# Fitting a nanobody to a MSMEG_0570 family protein

An exposed helix beside a short strand poses a mixed chemical problem. A binder must cover nonpolar side chains, replace the water around polar groups and accommodate nearby charges, all with one surface. Here that site belongs to a MSMEG_0570 family nitrogen starvation response protein, and the binder is a nanobody.

Target sequence: MPAMSFRIRWPDGQETDCYSPSLVIRDYVAVGGAYPVEVFMHSMRTALEIASERVRQKYGFACSRAMDQLATLEQLATDHADGDASRSADQGEDDGQRPGTVTVLAFGDAY

Starting nanobody: EVQLVESGGGLVQPGGSLTLSCAASGFTVSNAYNAWYRQAPGKKRELVAGILNNGHTRYADSVKGRFTISRDNAKNSVYLQMNSLRAEDTAVYYCAAFDLRAYTSGRGSYYWGQGTLVTVSS

Computed backbone of the complex, before any changes:
Amino acid sequence: MPAMSFRIRWPDGQETDCYSPSLVIRDYVAVGGAYPVEVFMHSMRTALEIASERVRQKYGFACSRAMDQLATLEQLATDHADGDASRSADQGEDDGQRPGTVTVLAFGDAY
Amino acid sequence: EVQLVESGGGLVQPGGSLTLSCAASGFTVSNAYNAWYRQAPGKKRELVAGILNNGHTRYADSVKGRFTISRDNAKNSVYLQMNSLRAEDTAVYYCAAFDLRAYTSGRGSYYWGQGTLVTVSS
Repeated sequence: MPAMSFRIRWPDGQETDCYSPSLVIRDYVAVGGAYPVEVFMHSMRTALEIASERVRQKYGFACSRAMDQLATLEQLATDHADGDASRSADQGEDDGQRPGTVTVLAFGDAY
Repeated sequence: EVQLVESGGGLVQPGGSLTLSCAASGFTVSNAYNAWYRQAPGKKRELVAGILNNGHTRYADSVKGRFTISRDNAKNSVYLQMNSLRAEDTAVYYCAAFDLRAYTSGRGSYYWGQGTLVTVSS
């Protein structure tokens, strides 16, 4: 099954390169979309758990990379969901991103 | 034009139950991410429960197994069933929605209700 990468920008402007072992991420977010942190994280937990379960069903064990990615995103959301969201508006408000949102910047090639 | 109106709050004894309702107008709940938040005095507003447009739910660890979020598309309403209530559940509860149909513009609309007070006390 094809894997993909995707790039996001947190409310404070920090960017993260992310991995999924499945294209299911595309069912939850779109390039150019801006989502409140909690909406984004609910979507990521759901999509990455589905992706890991697809790997488990096919190969007999969970995808550790997908679960590591989810754990990393959980920590990053904790670090960027609080007070610093107001600082992001100072740096990029003309791009239309609202404070406290995660923007999906790009999908990588399927591989 | 968009409104979220919460109801169902009140005073309840520990161990009791309440059902909160959130009636939506101006958008369709089935096209949205819907959530309940709460804010206790002196604390930050925290997510209690969320439901994606496709029905997948998430709960704060503190309420998992006791609270259930649900949606009734015919009534354009979102509910929070709260069971086994504890004193620490005392807070103002807010209904929130993010209209997913607008996500392609990067300008999706996030709406809040006015809140309903839940007090758990003997």

Every structure and outcome reflects how a prediction model sees the interface, with nothing measured at the bench. Numbering is sequential along each chain rather than following an antibody scheme. Each step edits the template, the best nanobody so far, whose binding loops are called CDR1, CDR2 and CDR3.

## Step 1: Arg107Leu/Gly108Gln

Arg107 and Gly108 lie in CDR3, neither in steady contact with the target. The double edit ranks about level with the template, which stays unchanged. Neither new side chain finds a partner, and although binder Tyr103 gains contact with target Ala34, no clear benefit follows.

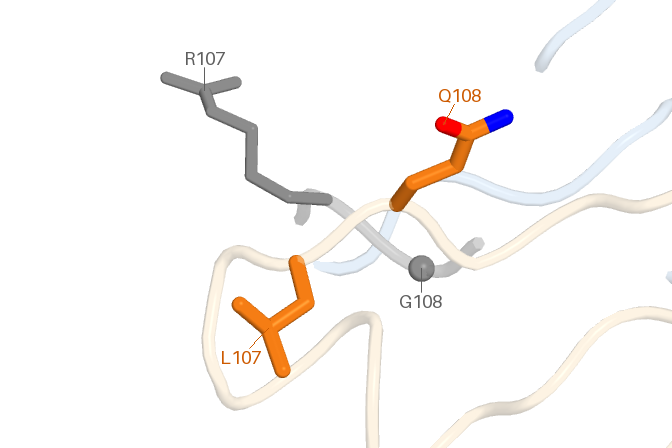
Arg107Leu/Gly108Gln, with old side chains gray and new ones orange; target residues, blue in these close-ups, are too distant to appear here. Each close-up shows one of several predicted models, with close polar atoms joined by dashes; a bond that most other predictions lack is treated as absent in the text.

## Step 2: Arg101Leu

Arg101, also in CDR3, has no lasting target contact. Predicted binding is essentially unchanged with leucine, and the edit is dropped. Leucine makes no steady contact either, suggesting that this charge matters little.

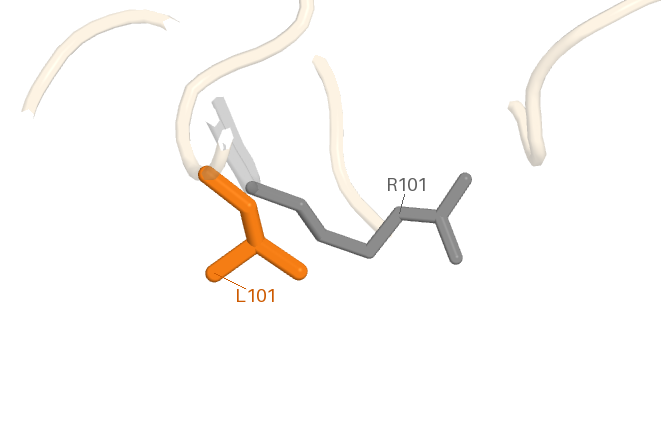
Arg101Leu, with no target residue near enough to draw.

## Step 3: Gly108Gln

Gly108, which lacks a target partner, now changes alone. The variant performs much like the template in silico and is set aside. Glutamine stays unengaged, while a new contact between binder Tyr103 and target Gly33 apparently adds little.

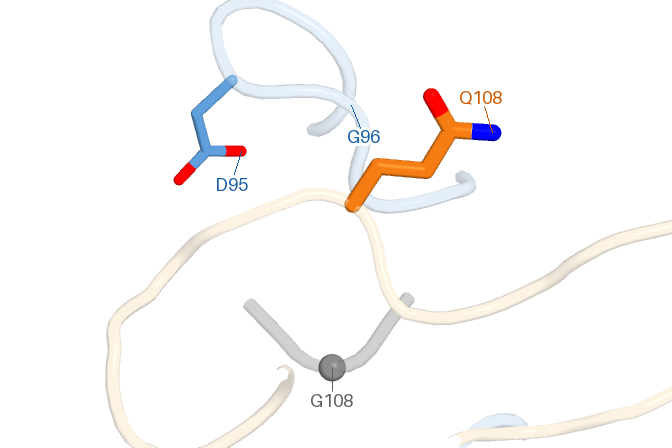
Gly108Gln, with target Asp95 and Gly96.

## Step 4: Tyr103Val

Tyr103 in CDR3 rests against Tyr35 on the target strand. Valine ranks higher and enters the template. The pose shifts: Val103 touches target Gly33 and Tyr35, and its backbone hydrogen-bonds to that of Ala34. A compact, β-branched side chain favors extended backbones and probably lets the chains approach more closely.

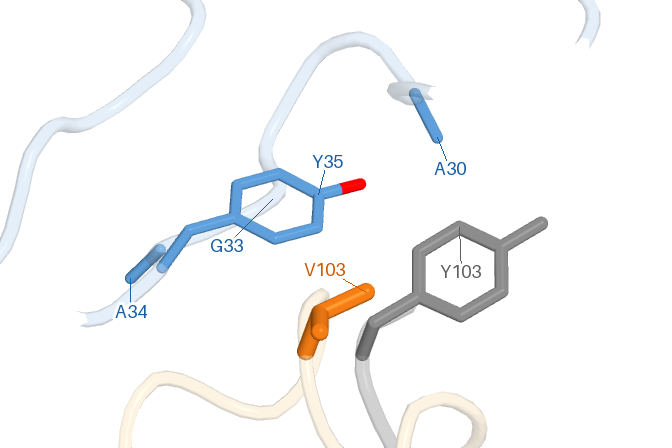
Tyr103Val, with target Ala30, Gly33, Ala34 and Tyr35.

## Step 5: Val103Phe

Phenylalanine replaces the valine lying along target Gly33, Ala34 and Tyr35. This is predicted to weaken binding greatly, so valine stays. In a shifted pose, the ring touches Gly33 and Ala34, but the backbone hydrogen bond and Tyr35 contact disappear. Aromatic bulk seems to hold the backbones apart.

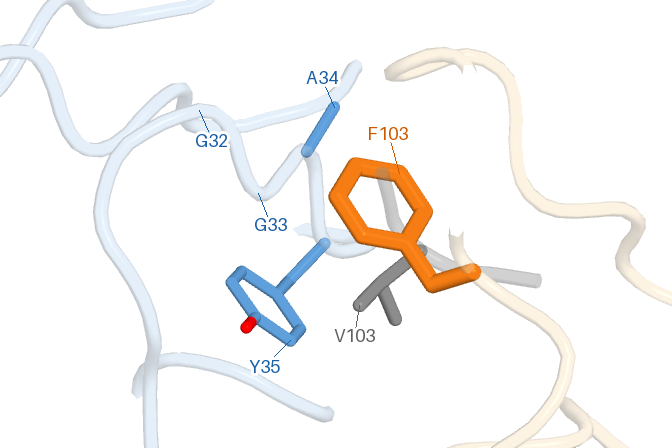
Val103Phe, with target Gly32 through Tyr35.

## Step 6: Arg58Phe

Arg58 in CDR2 leans on target His42 and the like-charged Arg45, while forming a salt bridge with Glu49. Phenylalanine ranks lower and is discarded. It meets target Val39 and His42, but the binder shifts, its Tyr33 and Leu52 leaving His42 and its Asn54 losing a hydrogen bond to target Tyr28. Losing these contacts and the salt bridge likely outweighs any relief from repulsion.

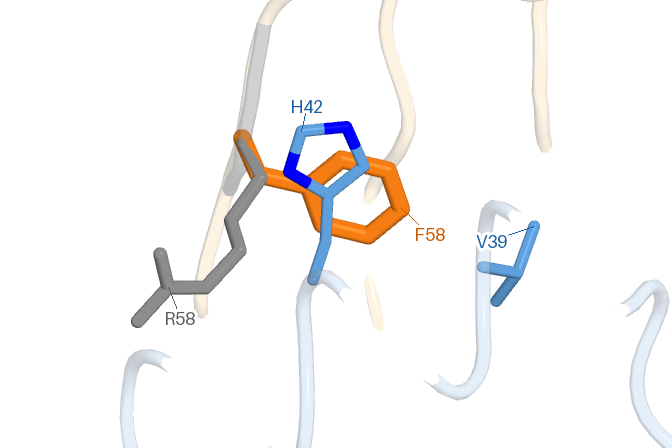
Arg58Phe, with target Val39 and His42.

## Step 7: Tyr33Leu

Tyr33 in CDR1 covers Val39 and His42 on the target helix. Leucine underperforms by a wide margin in silico and is not kept. The binder can no longer be placed reliably, hinting that hydrophobicity alone cannot replace tyrosine.

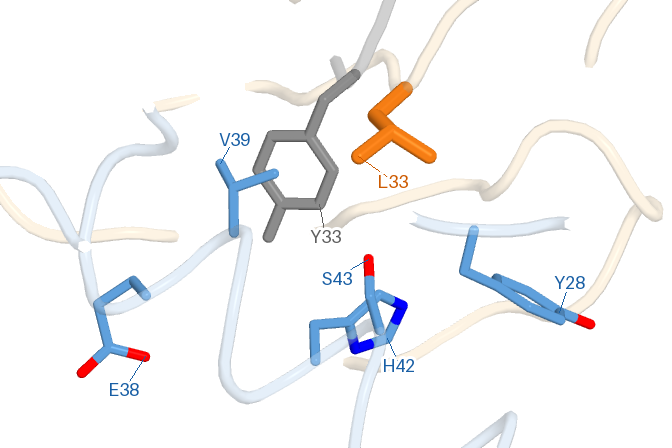
Tyr33Leu, with target residues including Val39 and His42.

## Step 8: Tyr33Asn

The same tyrosine over target Val39 and His42 becomes a small, polar asparagine. The variant ranks far lower, so Tyr33 remains. Again no dependable pose emerges. Together, these replacements suggest that the site needs tyrosine's broad ring, perhaps with its hydroxyl.

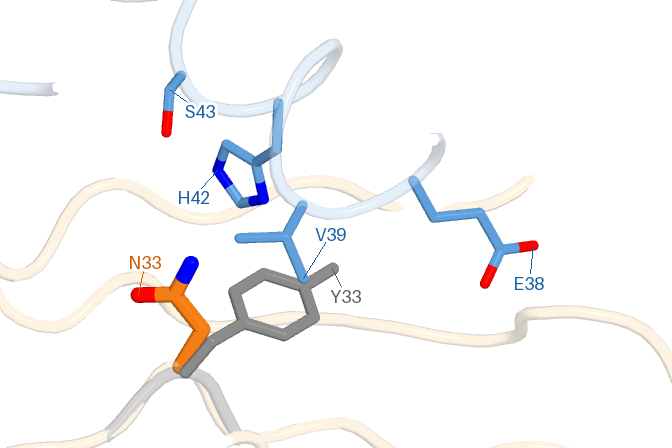
Tyr33Asn overlaid on the template's pose, with target Glu38, Val39, His42 and Ser43.

## Step 9: Asn53Lys/Arg58Asp

In CDR2, Asn53 has no steady partner, whereas Arg58 contacts target His42, Arg45 and Glu49. The pair is expected to enhance affinity, and both edits join the template.

Asp58 still touches His42 and forms a salt bridge with Arg45. As the pose adjusts, binder Leu52 reaches target Ser43 and Thr46, and binder Leu47 meets target Glu38. Turning repulsion into attraction is a plausible explanation, since Lys53 makes no steady contact, but neither edit is tested alone.

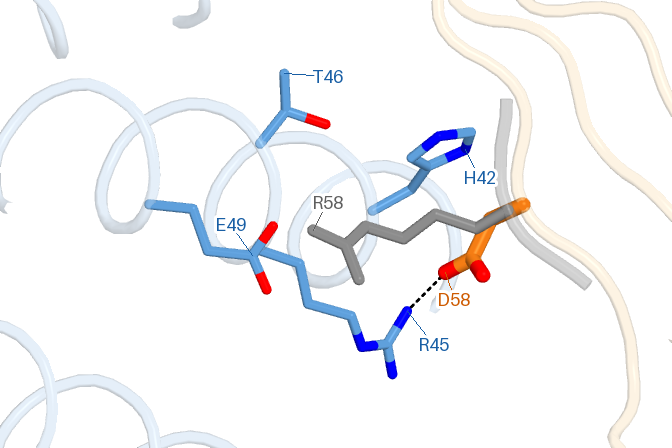
Arg58Asp, with target His42, Arg45, Thr46 and Glu49.

## Step 10: Thr104Arg

Thr104 in CDR3 sits against target Gly32. Arginine ranks lower, leaving threonine in place. The longer side chain only grazes target Ala30, so it probably trades a close fit for flexibility and an unpaired charge.

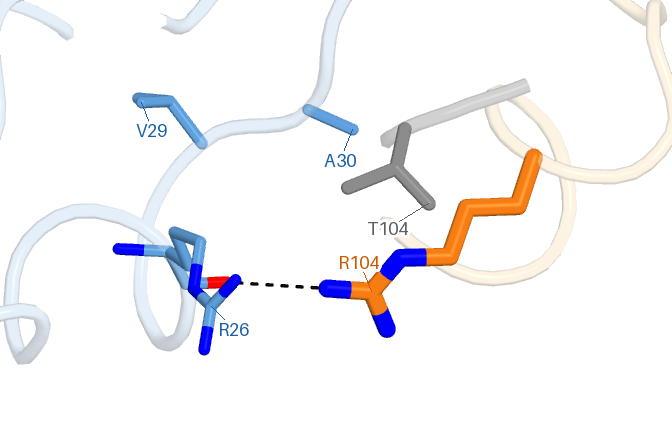
Thr104Arg, with target Arg26, Val29 and Ala30.

## Step 11: Asn54Asp

Asn54 in CDR2 touches target Tyr28 and hydrogen-bonds to it. Aspartate is predicted to strengthen binding and is carried forward. The pose shifts, but the same contacts persist, so they alone do not explain the gain. A carboxylate may accept a stronger hydrogen bond from the tyrosine hydroxyl than an amide does.

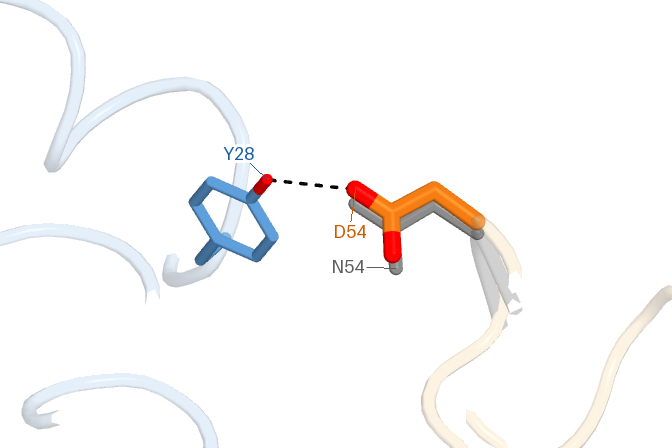
Asn54Asp, with target Tyr28.

## Step 12: Val103Pro

Val103 contacts target Gly33 and Tyr35 and pairs with the backbone of Ala34. Proline underperforms in silico, and the template keeps valine. All those contacts survive, leaving the cause unclear, though proline's ring may constrain the loop unfavorably.

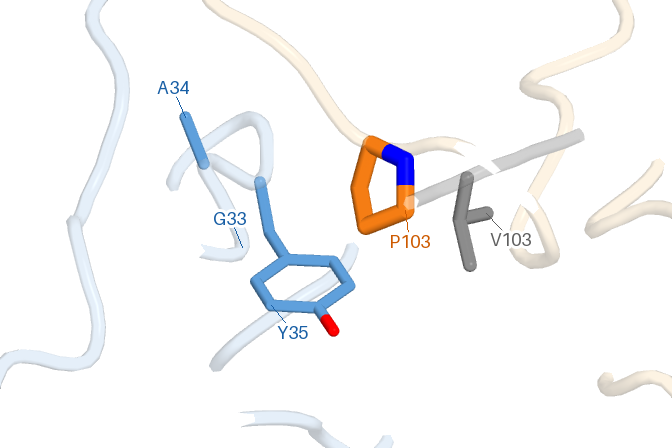
Val103Pro, with target Gly33, Ala34 and Tyr35.

## Step 13: Gly50Gln/Thr57Leu

Gly50 and Thr57 in CDR2 each just brush target His42. The variant ranks far below the template, and both edits are dropped. No reliable pose remains. Added bulk might crowd the helix or distort the loop, but either edit could be responsible.

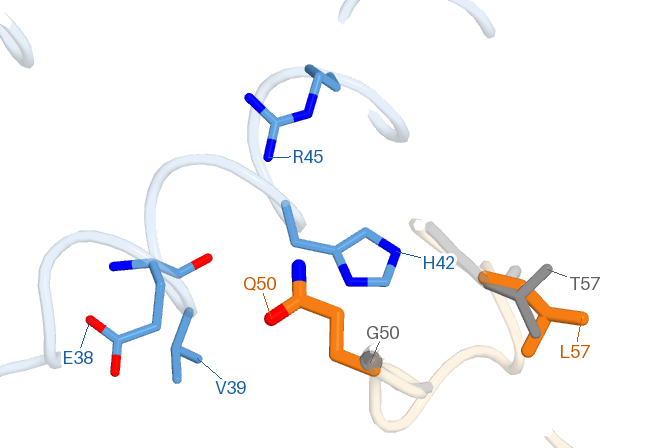
Gly50Gln/Thr57Leu overlaid on the template's pose, with target Glu38, Val39, His42 and Arg45.

## Step 14: Phe98Tyr

Phe98 in CDR3 lies against target Pro36. Adding a hydroxyl is expected to reduce affinity, so phenylalanine stays. Tyrosine keeps that contact and even gains a hydrogen bond to the backbone of target Ala34. Perhaps the bond fails to repay the cost of stripping water from the hydroxyl.

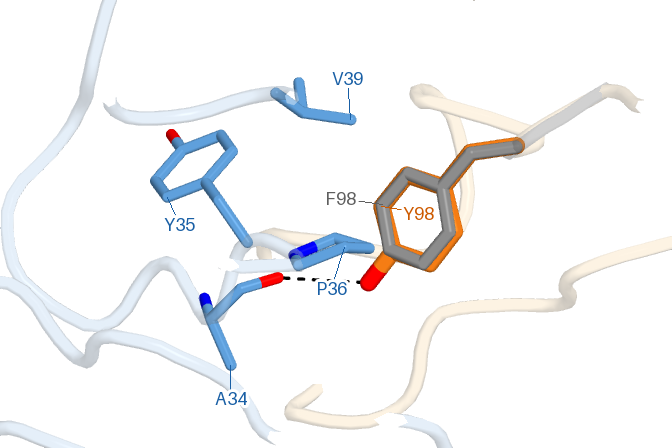
Phe98Tyr, with target Ala34, Tyr35, Pro36 and Val39.

## Step 15: His56Asn

His56 in CDR2 makes a backbone hydrogen bond with target His42 and rests on Thr46. With asparagine the design ranks much lower, and histidine is retained.

Asn56 hydrogen-bonds to both residues, but the binder moves and its Val103 loses hold of the target strand. New contacts, from binder Lys44 to target Asp82 and binder Trp112 to target Pro99, evidently do not compensate. Histidine may help orient the nanobody to reach helix and strand together.

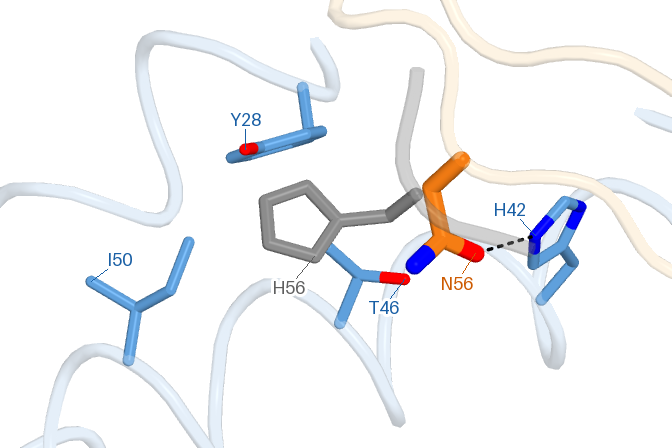
His56Asn, with target Tyr28, His42, Thr46 and Ile50.

## Step 16: Leu52Ser/Gly106Asp

Leu52 in CDR2 nestles among target Tyr28, His42, Ser43 and Thr46, while Gly106 in CDR3 skims target Arg98. Predicted binding weakens sharply, and neither edit is kept. The complex has no trustworthy pose. Losing leucine's packing is the likelier cause, although replacing a flexible glycine could contribute.

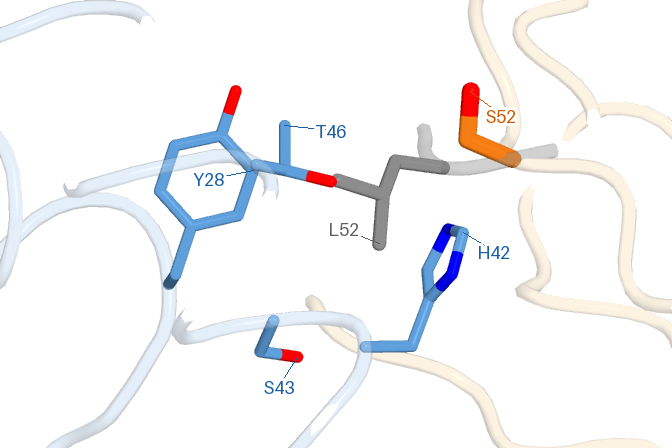
Leu52Ser, with target Tyr28, His42, Ser43 and Thr46.

## The resulting design: Asn53Lys/Asn54Asp/Arg58Asp/Tyr103Val

The best design is the template from step 11, which ranks far higher than the start and has a confidently predicted interface.

Final nanobody: EVQLVESGGGLVQPGGSLTLSCAASGFTVSNAYNAWYRQAPGKKRELVAGILKDGHTDYADSVKGRFTISRDNAKNSVYLQMNSLRAEDTAVYYCAAFDLRAVTSGRGSYYWGQGTLVTVSS

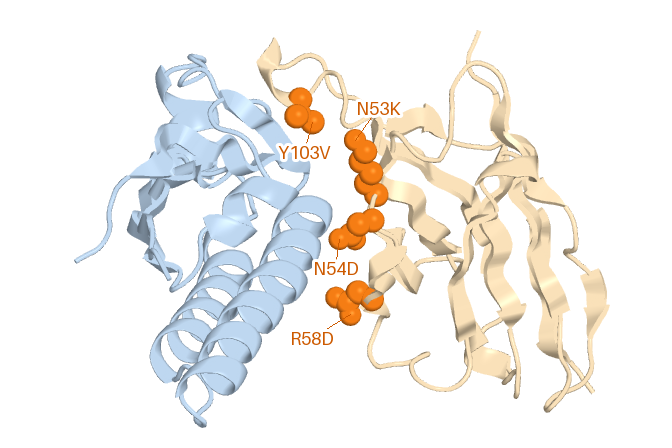
The final complex, with the target pale blue, the binder pale orange and side chains that differ from the start as orange spheres.

## What this target wants

Around target His42, the predictions favor a binder with tyrosine at 33, histidine at 56 and probably a nonpolar leucine at 52. Acidic side chains flank this core: Asp54 facing target Tyr28, and Asp58, introduced together with Lys53, facing target Arg45.

Along the target strand, they favor a compact valine at binder position 103 that permits backbone pairing, a short threonine at 104, and phenylalanine at 98 against target Pro36. Binder Leu47, Leu100 and Tyr110 add packing, though their roles are untested.

The predictions disfavor aromatics or proline at 103, phenylalanine at 58, arginine at 104, and enlarging 50 and 57 together. They also caution against chasing extra hydrogen bonds at 56 or 98, and instead reward a close fit that holds helix and strand at once.